The target is a DUF6876 domain-containing protein: MTLSKSDLSQFYGTTAYHPWSILFRNMFLTDGAKHVAEEGNAYWLMDAIASHQPDCLKHQMLREIQFWKLERKGNGAVLTCKKDSGHKPTVRQEIEFTDFPLDEIALYVAPIDDRRYVIMLPTEN

The starting antibody Fv, with its heavy chain (HC) and light chain (LC) each numbered sequentially: VH: EVQLVESGGGLVQPGGSLRLSCAASGFTIRLFFIHWVRQAPGKGLEWVASILLEVSVASYADSVKGRFTISADTSKNTAYLQMNSLRAEDTAVYYCARQQLRHLRYWGQGTLVTVSS VL: DIQMTQSPSSLSASVGDRVTITCRASQSEVISVAWYQQKPGKAPKLLIYSNDILQSGVPSRFSGSRSGTDFTLTISSLQPEDFATYYCQQYFFIPFTFGQGTKVEIK

Predicted complex (target, then binder):
């Protein structure tokens, strides 16, 4: 299992919107996000992003697009969601321990339609 | 309200240069793919270039590679298209557009570039 | 590069007519398209994305569908404001490519 930054640069489109969890039936992954989940052993990250959606979707800007980032800090990481680059995070979650293989990753969330949302790499937006 | 405004078009001789600007408001330009799409008079739409500054990715149509450079300045919330070695076939209205889920949801009103002697 | 072949290139129709425009992708990996409307002197306006999802504010008389590599835009009852040029676009592969356009004119 080997996730690298160069692997991510190959994802510009998606072949499908992939379900991954019976708990989050309205949430999907692009090809690139699925690659991250599988090769980075990071379905927990997708679960974390999905679990915050009830709070995120209270905000009009986050119903249109969400800017997620996971950043390694010591043995753990910090997961944030912002409305825009100039805003304070609407979500900030400290993760005590992770073996996520990259120092950081950006993921976006956007509506596919009025009911369904997708987690994707920035290049797949 | 998301808005894109192009500027910098004009009349230029073949071999000349122009720089187009696409000023964005209502969103942070760094976070989205910004595209230039052109339309020659009476013709269809042709994709020219795109940039996503957040991950430092830029792409170009073959017809403009080596001559055009797309860039963006987060501090001015503006994208640019530097056009060098201009040719008559580059004559077009140039639109900038913002991508979301691979489609171009927001468009500017365009700026005309005329390349003639 | 992916070619998007639109047909017809133009059509004449009356208010109230059902209009169908077809766009064919040159490769089967193209599984979704967007449709744009453009009026003279104006920028294109997004109508439909992901084949069949209407952009906010687009009237329900517009619809889209896919069958294999054929993508269809339908206007169920043409209105005076619908006389325009329509473009399909693939956005799965760089470079993005558009169909050559279909001009819908008043009869």
């Amino acid at each position: 299992m080997t996730l690298s930054k160069s692997d991510l640069s190959q994802f510009y489109g998606t072949t499908a919107y992939h379900p991954w969890s019976i708990l989050f039936r309205n949430m999907f992954l692009t090809d690139g996000a699925k690659h991250v989940a599988e090769e980075g052993n990071a379905y927990w990250l997708m679960d974390a992003i999905a679990s915050h959606q009830p709070d995120c979707l209270k905000h009009q800007m986050l119903r249109e697009i969400q800017f997620w980032k996971l950043e390694r800090k010591g043995n753990g990481a910090v997961l944030t969601c912002k409305k825009d680059s100039g805003h304070k995070p609407t979500v900030r979650q400290e993760i005590e321990f992770t073996d996520f293989p990259l120092d950081e990753i950006a993921l976006y969330v956007a509506p596919i339609d009025d009911r369904r949302y997708v987690i994707m790499l920035p290049t797949e937006n | 309200e998301v808005q894109l405004v192009e500027s910098g078009g004009g009349l230029v001789q073949p071999g000349g240069s122009l720089r187009l600007s696409c000023a964005a408001s209502g969103f942070t330009i760094r976070l989205f793919f910004i595209h230039w799409v052109r339309q020659a008079p009476g013709k269809g739409l042709e994709w020219v270039a795109s940039i996503l500054l957040e991950v430092s990715v830029a792409s170009y149509a073959d017809s403009v590679k080596g001559r055009f450079t797309i860039s963006a300045d987060t501090s001015k919330n503006t994208a640019y298209l530097q056009m060098n070695s201009l040719r008559a076939e580059d004559t077009a209205v140039y639109y900038c557009a913002r991508q979301q889920l691979r489609h171009l949801r927001y468009w500017g009103q365009g700026t005309l570039v005329t390349v003639s002697s | 590069d992916i070619q998007m072949t639109q047909s017809p290139s133009s059509l004449s129709a009356s208010v109230g007519d059902r209009v169908t425009i077809t766009c064919r992708a040159s490769q089967s990996e193209v599984i979704s398209v967007a449709w744009y409307q453009q009026k003279p002197g104006k920028a294109p306006k997004l109508l439909i994305y992901s084949n069949d999802i209407l952009q906010s504010g687009v009237p329900s008389r517009f619809s889209g569908s896919r069958s294999g590599t054929d993508f269809t835009l339908t206007i169920s009852s043409l209105q005076p404001e619908d006389f325009a040029t329509y473009y399909c676009q693939q956005y799965f592969f760089i470079p993005f490519t558009f169909g050559q356009g279909t001009k819908v004119e008043i009869k």

Every structure and binding effect described here was predicted by computation, not measured.

The first candidate, HC L31H/HC Q100M/LC I31L, was predicted to be neutral. In CDR-H1, histidine kept the leucine's contact with target F67 and its backbone hydrogen bond to Y108, adding side-chain bonds to S85 and Y108. (Residues without a chain label are the target's.) HC M100 traded a hydrogen bond to the E64 backbone for contact with I65, while LC L31 lay against T15 as isoleucine had. The new contacts brought no net gain, so the starting design remained the template, the best design so far.

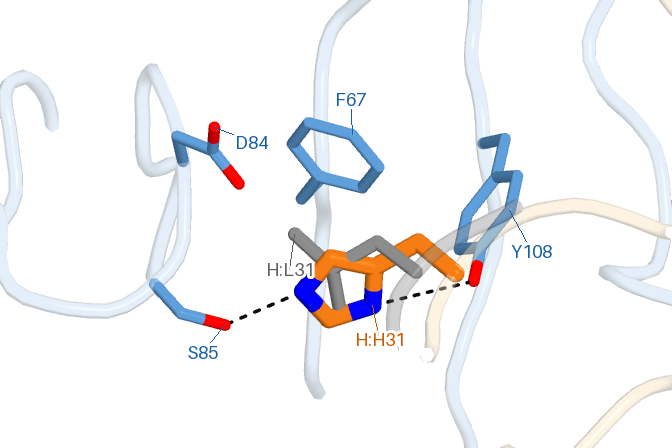
HC L31H beside target F67, D84, S85 and Y108, with the old side chain gray, the new one orange and the target's residues blue. Dashes in these pictures mark polar contacts in a single prediction; the text goes by what most predictions agree on, which may be fewer bonds.

LC F92K, in CDR-L3, underperformed the template in silico. Phenylalanine had rested against T14, whereas lysine only grazed T14 and T15. In this setting, a flexible, charged chain apparently offered nothing to replace the ring's contact, and we set it aside.

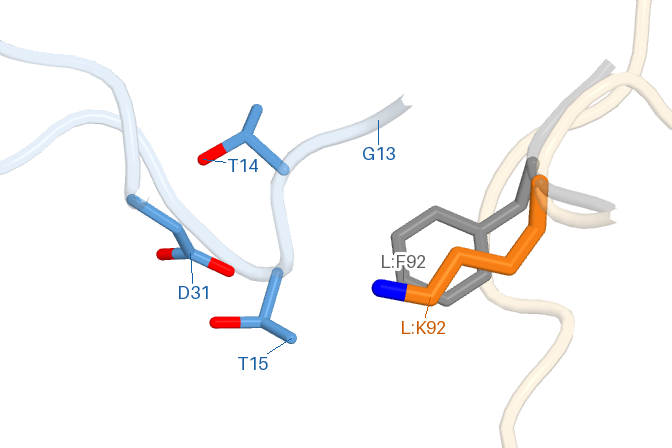
LC F92K with target G13, T14, T15 and D31.

HC L31I/F32M/V55P was expected to hurt badly. The model could no longer place the antibody reliably, so there were no new contacts to read. Originally, HC L31 and HC F32 had covered the hydrophobic patch at F67, the latter also reaching I65, and HC V55 had touched T123. Reshaping that pair or constraining CDR-H2 with proline could each have been responsible.

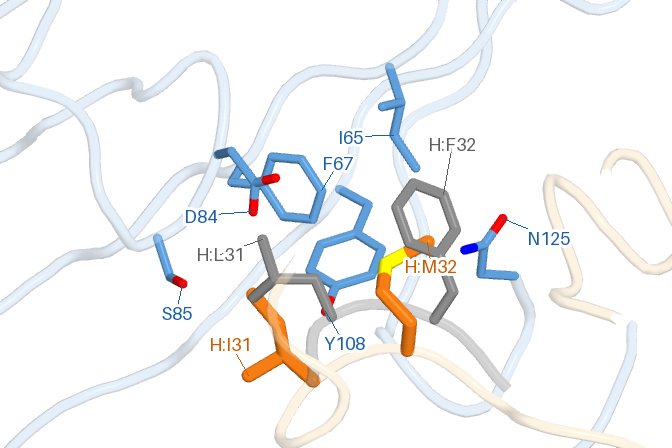
HC L31I/F32M with target I65, F67, D84, S85, Y108 and N125.

HC T28L/F33W performed on a par with the template in silico. HC L28 gave up threonine's hydrogen bond to D84 and leaned against D84 and S85 instead. HC W33 stayed against Y12 but met T123 through a hydrogen bond to its backbone, in place of phenylalanine's nonpolar contact. These exchanges may have offset one another, and neither was kept.

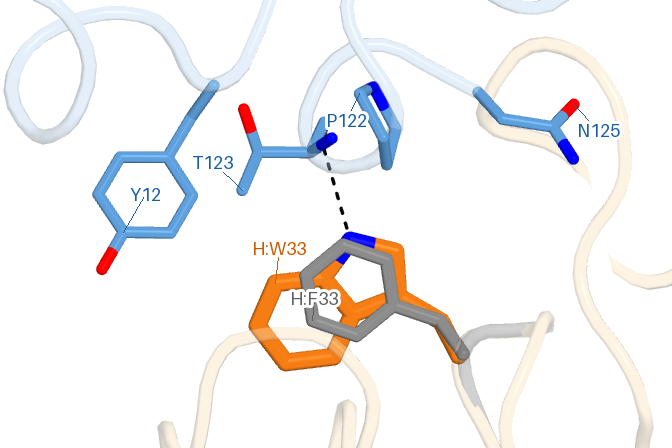
HC F33W with target Y12, P122, T123 and N125.

HC E54W/R102Y was predicted to be strongly deleterious, and it yielded no dependable bound structure. HC E54 had only brushed Y108. HC R102, in CDR-H3, had lain against Y12 and formed hydrogen bonds to the backbones of Y12 and N125. Two bulky rings may have been more than the interface could accommodate, though their effects could not be separated.

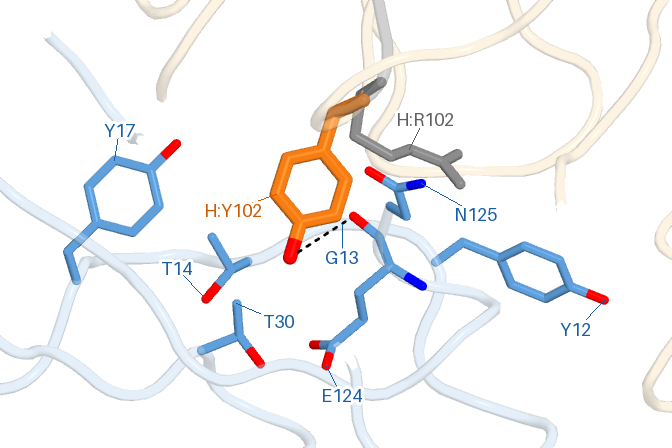
HC R102Y with target Y12, G13, T14, Y17, E124 and N125.

With HC E54D/Q100R, the candidate underperformed by a wide margin in silico. The shorter aspartate lost even glutamate's faint contact with Y108, and HC R100 bonded to the backbone of P111 where glutamine had bonded to that of E64. Such modest differences did not explain so large a drop.

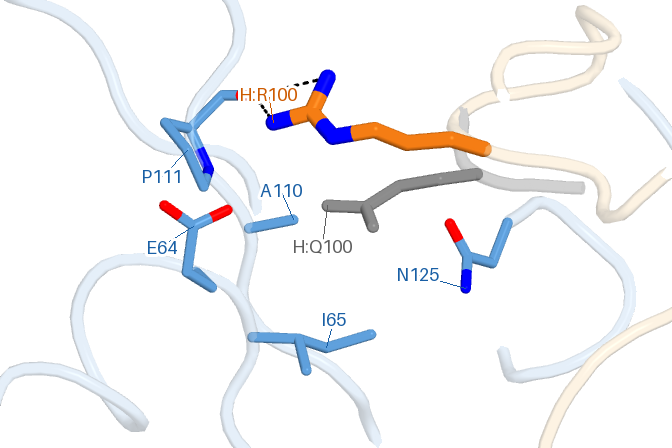
HC Q100R with target E64, I65, A110, P111 and N125.

Next came HC T28Q/LC F92K/LC F93G, which outperformed the template in silico and replaced it. HC Q28 lost the hydrogen bond to D84, retaining only light contact there and at S85. LC K92 now settled against G13 and hydrogen-bonded to its backbone, including a main-chain-to-main-chain bond. LC G93 skimmed Y12, where phenylalanine had made no lasting contact.

Other parts of the interface shifted too. HC E54 gained a salt bridge with K69, and HC R102 exchanged its bond to the Y12 backbone for bonds to Y17 and the E124 backbone. HC Q99 lost its close fit against N125, and HC Q100 its bond to E64. Since LC F92K alone had been unfavorable, its companions evidently mattered. Glycine may have freed CDR-L3 to approach G13, but that change was not isolated.

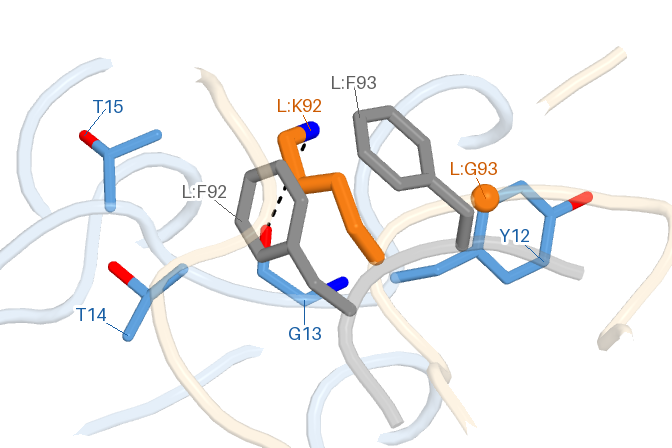
LC F92K/F93G with target Y12, G13, T14 and T15.

HC R102G/LC K92L was predicted to be beneficial and became the template in turn. Glycine surrendered arginine's bonds to Y17 and E124 but made a main-chain hydrogen bond with N125, the target's terminal residue. Nearby, HC Q99 regained its fit against N125 and added a bond to the T123 backbone. LC L92 preserved the main-chain bond with G13 and rested against T14. Removing a long side chain plausibly let CDR-H3 sit more snugly against the end of the target.

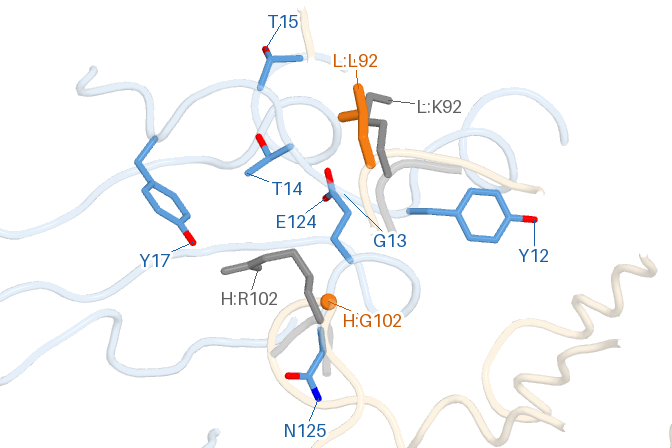
HC R102G and LC K92L with target Y12, G13, T14, Y17, E124 and N125.

The combination HC Q100R/HC G102R/LC V33L was expected to hurt. HC R100 reached the E64 backbone, where glutamine had merely brushed N125, and HC R102 recovered its bond to Y17. However, the main-chain bond from HC 102 to N125 disappeared, as did the bond from HC Q99 to T123. LC 33 had no persistent target contact in either form. The result fitted a preference for a compact CDR-H3, without convicting either arginine alone.

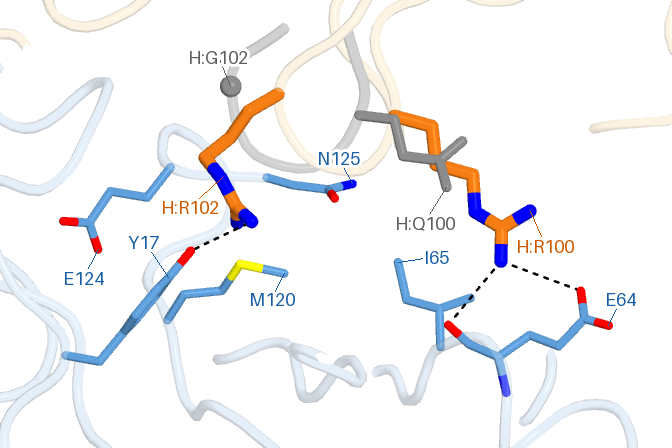
HC G102R/Q100R with target Y17, E64, I65, M120, E124 and N125.

HC L52W/LC I94V fell far below the template in silico, leaving no trustworthy model of the complex. HC L52, in CDR-H2, had fitted against P122 and T123, and LC I94 against Y12. Tryptophan could have crowded the first site, while valine, one carbon shorter than isoleucine, could have loosened the second.

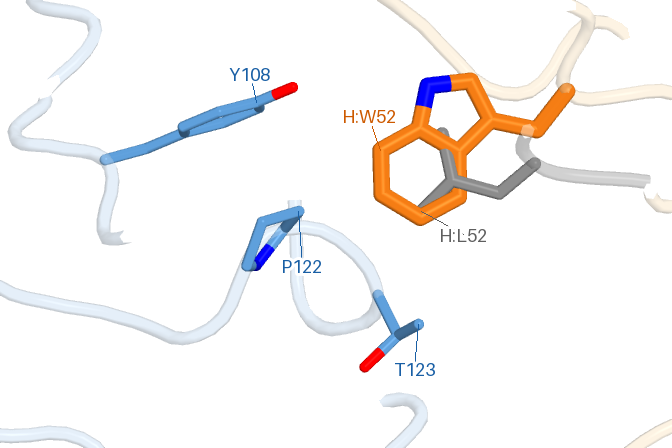
HC L52W with target Y108, P122 and T123.

For HC F33Y/V57N/Q99Y, the prediction was strongly deleterious. HC Y33 retained T123 but lost Y12, and HC N57 remained marginal, as valine had been. HC Y99 still lay against N125, but without glutamine's hydrogen bonds to the T123 and N125 backbones. An amide can both donate and accept such bonds, and the rigid ring probably could not reproduce that geometry, although the loss at Y12 may also have contributed.

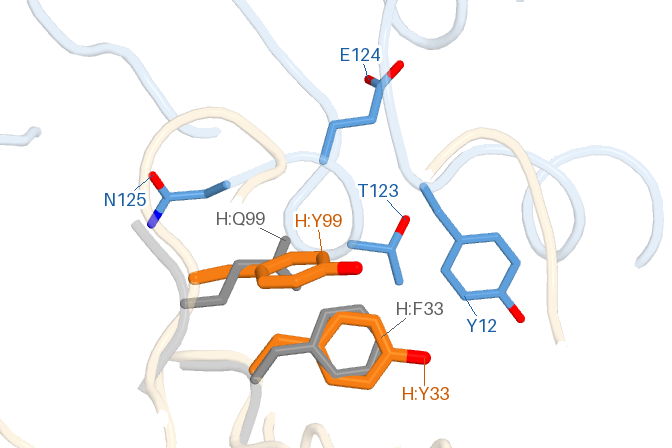
HC Q99Y/F33Y with target Y12, T123, E124 and N125.

HC E54W/G102I was expected to hurt considerably. Tryptophan spread across K69, S85 and Y108 but forfeited the salt bridge. HC I102 kept the main-chain bond with N125, while HC Q99 lost its bond to T123. New contacts from HC R30 to S85 and from HC V57 to T123 did not compensate. The lost charge pair, added bulk in CDR-H3, or both seemed to outweigh the extra surface covered.

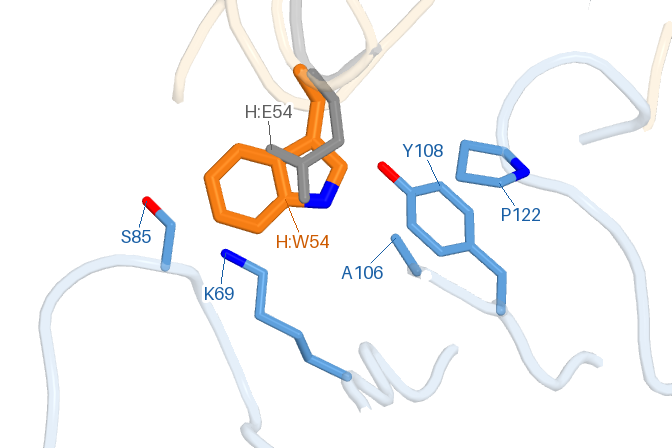
HC E54W with target K69, S85, A106, Y108 and P122.

HC Q99N/LC I31Y was predicted to be neutral, and the template stood. The shorter amide at HC 99 kept its fit and backbone hydrogen bond with N125 but no longer bonded to T123. In CDR-L1, tyrosine extended the contact from T15 to A16 and Y17. Either both changes were tolerated, or a gain at one balanced a loss at the other.

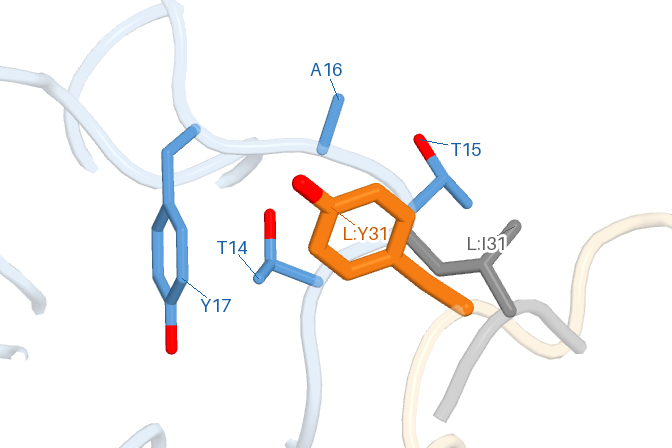
LC I31Y with target T14, T15, A16 and Y17.

The single change LC I94K underperformed in silico. Lysine still lay against Y12, but LC F96 lost its own contact with that tyrosine, and HC Q99 lost its bond to T123. The branched, hydrophobic isoleucine probably helped organize the cluster around Y12 in a way that a mobile, charged side chain could not.

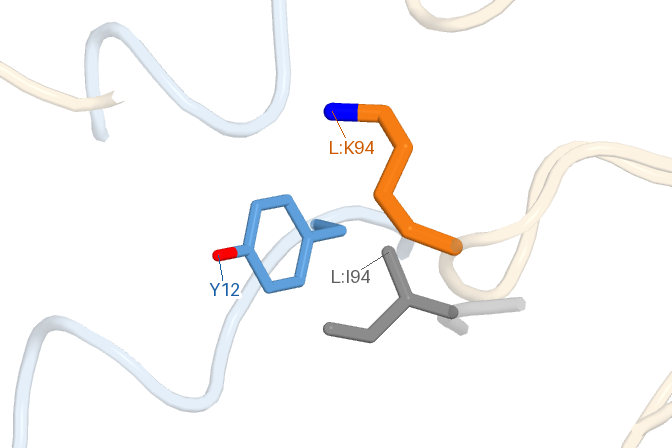
LC I94K with target Y12.

Reverting with LC L92K made no appreciable difference in silico, so leucine stayed. Lysine lost the T14 contact but kept the main-chain bond with G13, suggesting that, with LC G93 present, the backbone mattered more than the side chain. This candidate also differed from the previous template only by HC R102G, which pointed to that glycine as the main source of the earlier gain.

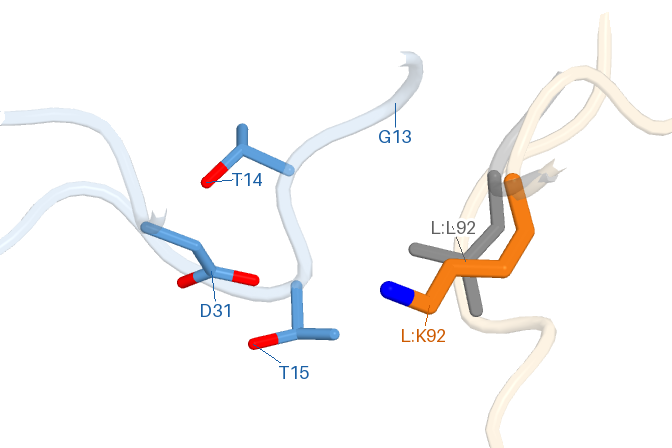
LC L92K with target G13, T14, T15 and D31.

HC E54Q/HC V55I/LC Y91V was predicted to be highly deleterious. Uncharged HC Q54 left K69 for P122, and HC I55 shifted from P122 to T123. LC V91 grazed only G13, where tyrosine had also brushed Y12, and the bond from HC Q99 to T123 vanished. The lost salt bridge was a plausible cause. Indeed, every candidate that replaced HC E54 fared much worse, but all carried other changes, and two preceded the salt bridge's appearance.

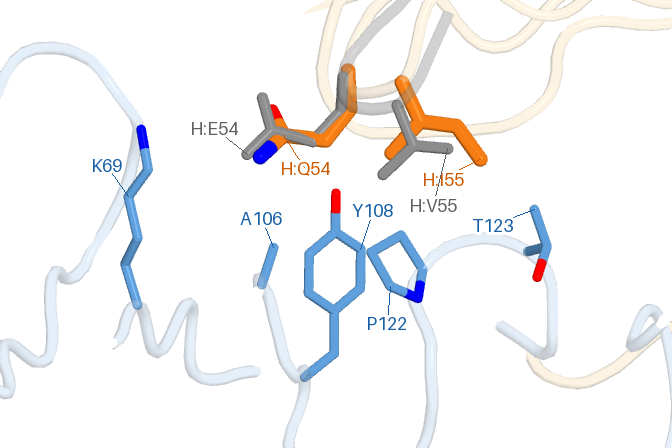
HC E54Q/V55I with target K69, A106, Y108, P122 and T123.

HC F33L, in CDR-H1, outperformed the template in silico and was adopted. Leucine touched the same partners as phenylalanine, Y12 and T123, so the contacts alone did not explain the gain. A smaller, more adaptable hydrophobic side chain may have fitted better between them. That would be consistent with tryptophan and tyrosine, which had appeared here only alongside other changes, in candidates that brought no improvement.

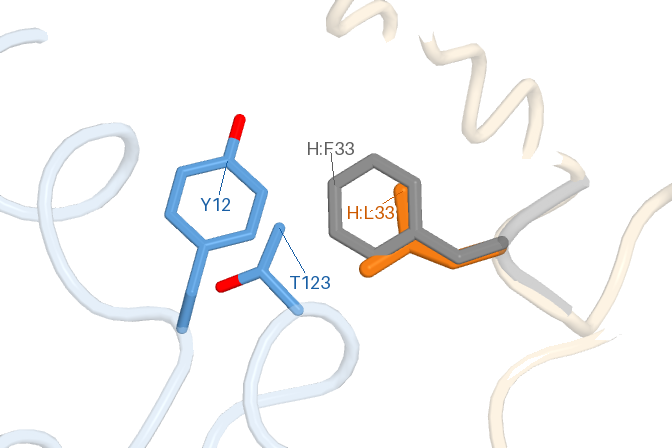
HC F33L with target Y12 and T123.

That candidate was the best overall, carrying HC T28Q/F33L/R102G and LC F92L/F93G. It far outperformed the starting design in silico, with a confidently modelled interface.

Its sequence was: VH: EVQLVESGGGLVQPGGSLRLSCAASGFQIRLFLIHWVRQAPGKGLEWVASILLEVSVASYADSVKGRFTISADTSKNTAYLQMNSLRAEDTAVYYCARQQLGHLRYWGQGTLVTVSS VL: DIQMTQSPSSLSASVGDRVTITCRASQSEVISVAWYQQKPGKAPKLLIYSNDILQSGVPSRFSGSRSGTDFTLTISSLQPEDFATYYCQQYLGIPFTFGQGTKVEIK

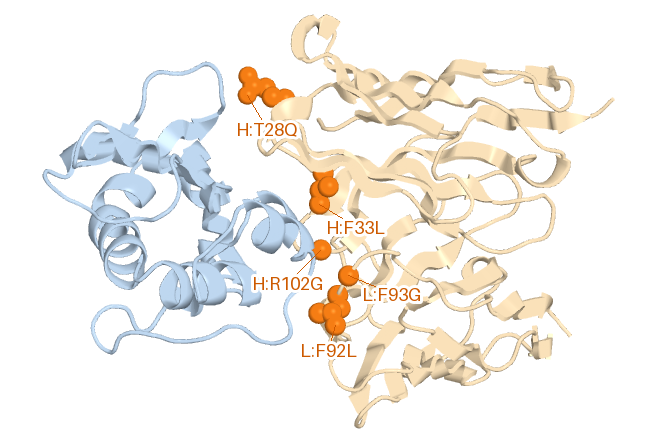
The whole final complex, with the target pale blue, the binder pale orange and the side chains that differ from the start shown as orange spheres.

So what did this target want from a binder? Around Y12, the predictions favored a hydrophobic cluster of HC L33, LC I94 and LC F96, with HC S59 supplying a hydrogen bond. Next door, G13 paired with the main chain of LC Y91 and LC L92. With glycine at LC 93, leucine and lysine served about equally at LC 92.

At the target's C-terminal end, the predictions favored moderate-sized nonpolar side chains, with HC L52 and HC V55 against P122 and HC L101 against M120. They also favored an amide at HC 99 for bonding to the N125 backbone, and glycine over arginine at HC 102. Along the target's strands, the best design kept HC L31 and HC F32 over F67 and the acidic HC E54 opposite K69, while HC Q28 ended up hydrogen-bonded to S85.

The clearest thing to avoid was lysine at LC 94. With less certainty, because the changes came in groups, the predictions also argued against replacing HC E54, putting large rings at HC 52, 99 or 102, and placing arginine at HC 100. Overall, they favored compact side chains that appeared to let the loops meet the target's backbone, and extra bulk or extra contacts were no guarantee of better predicted binding.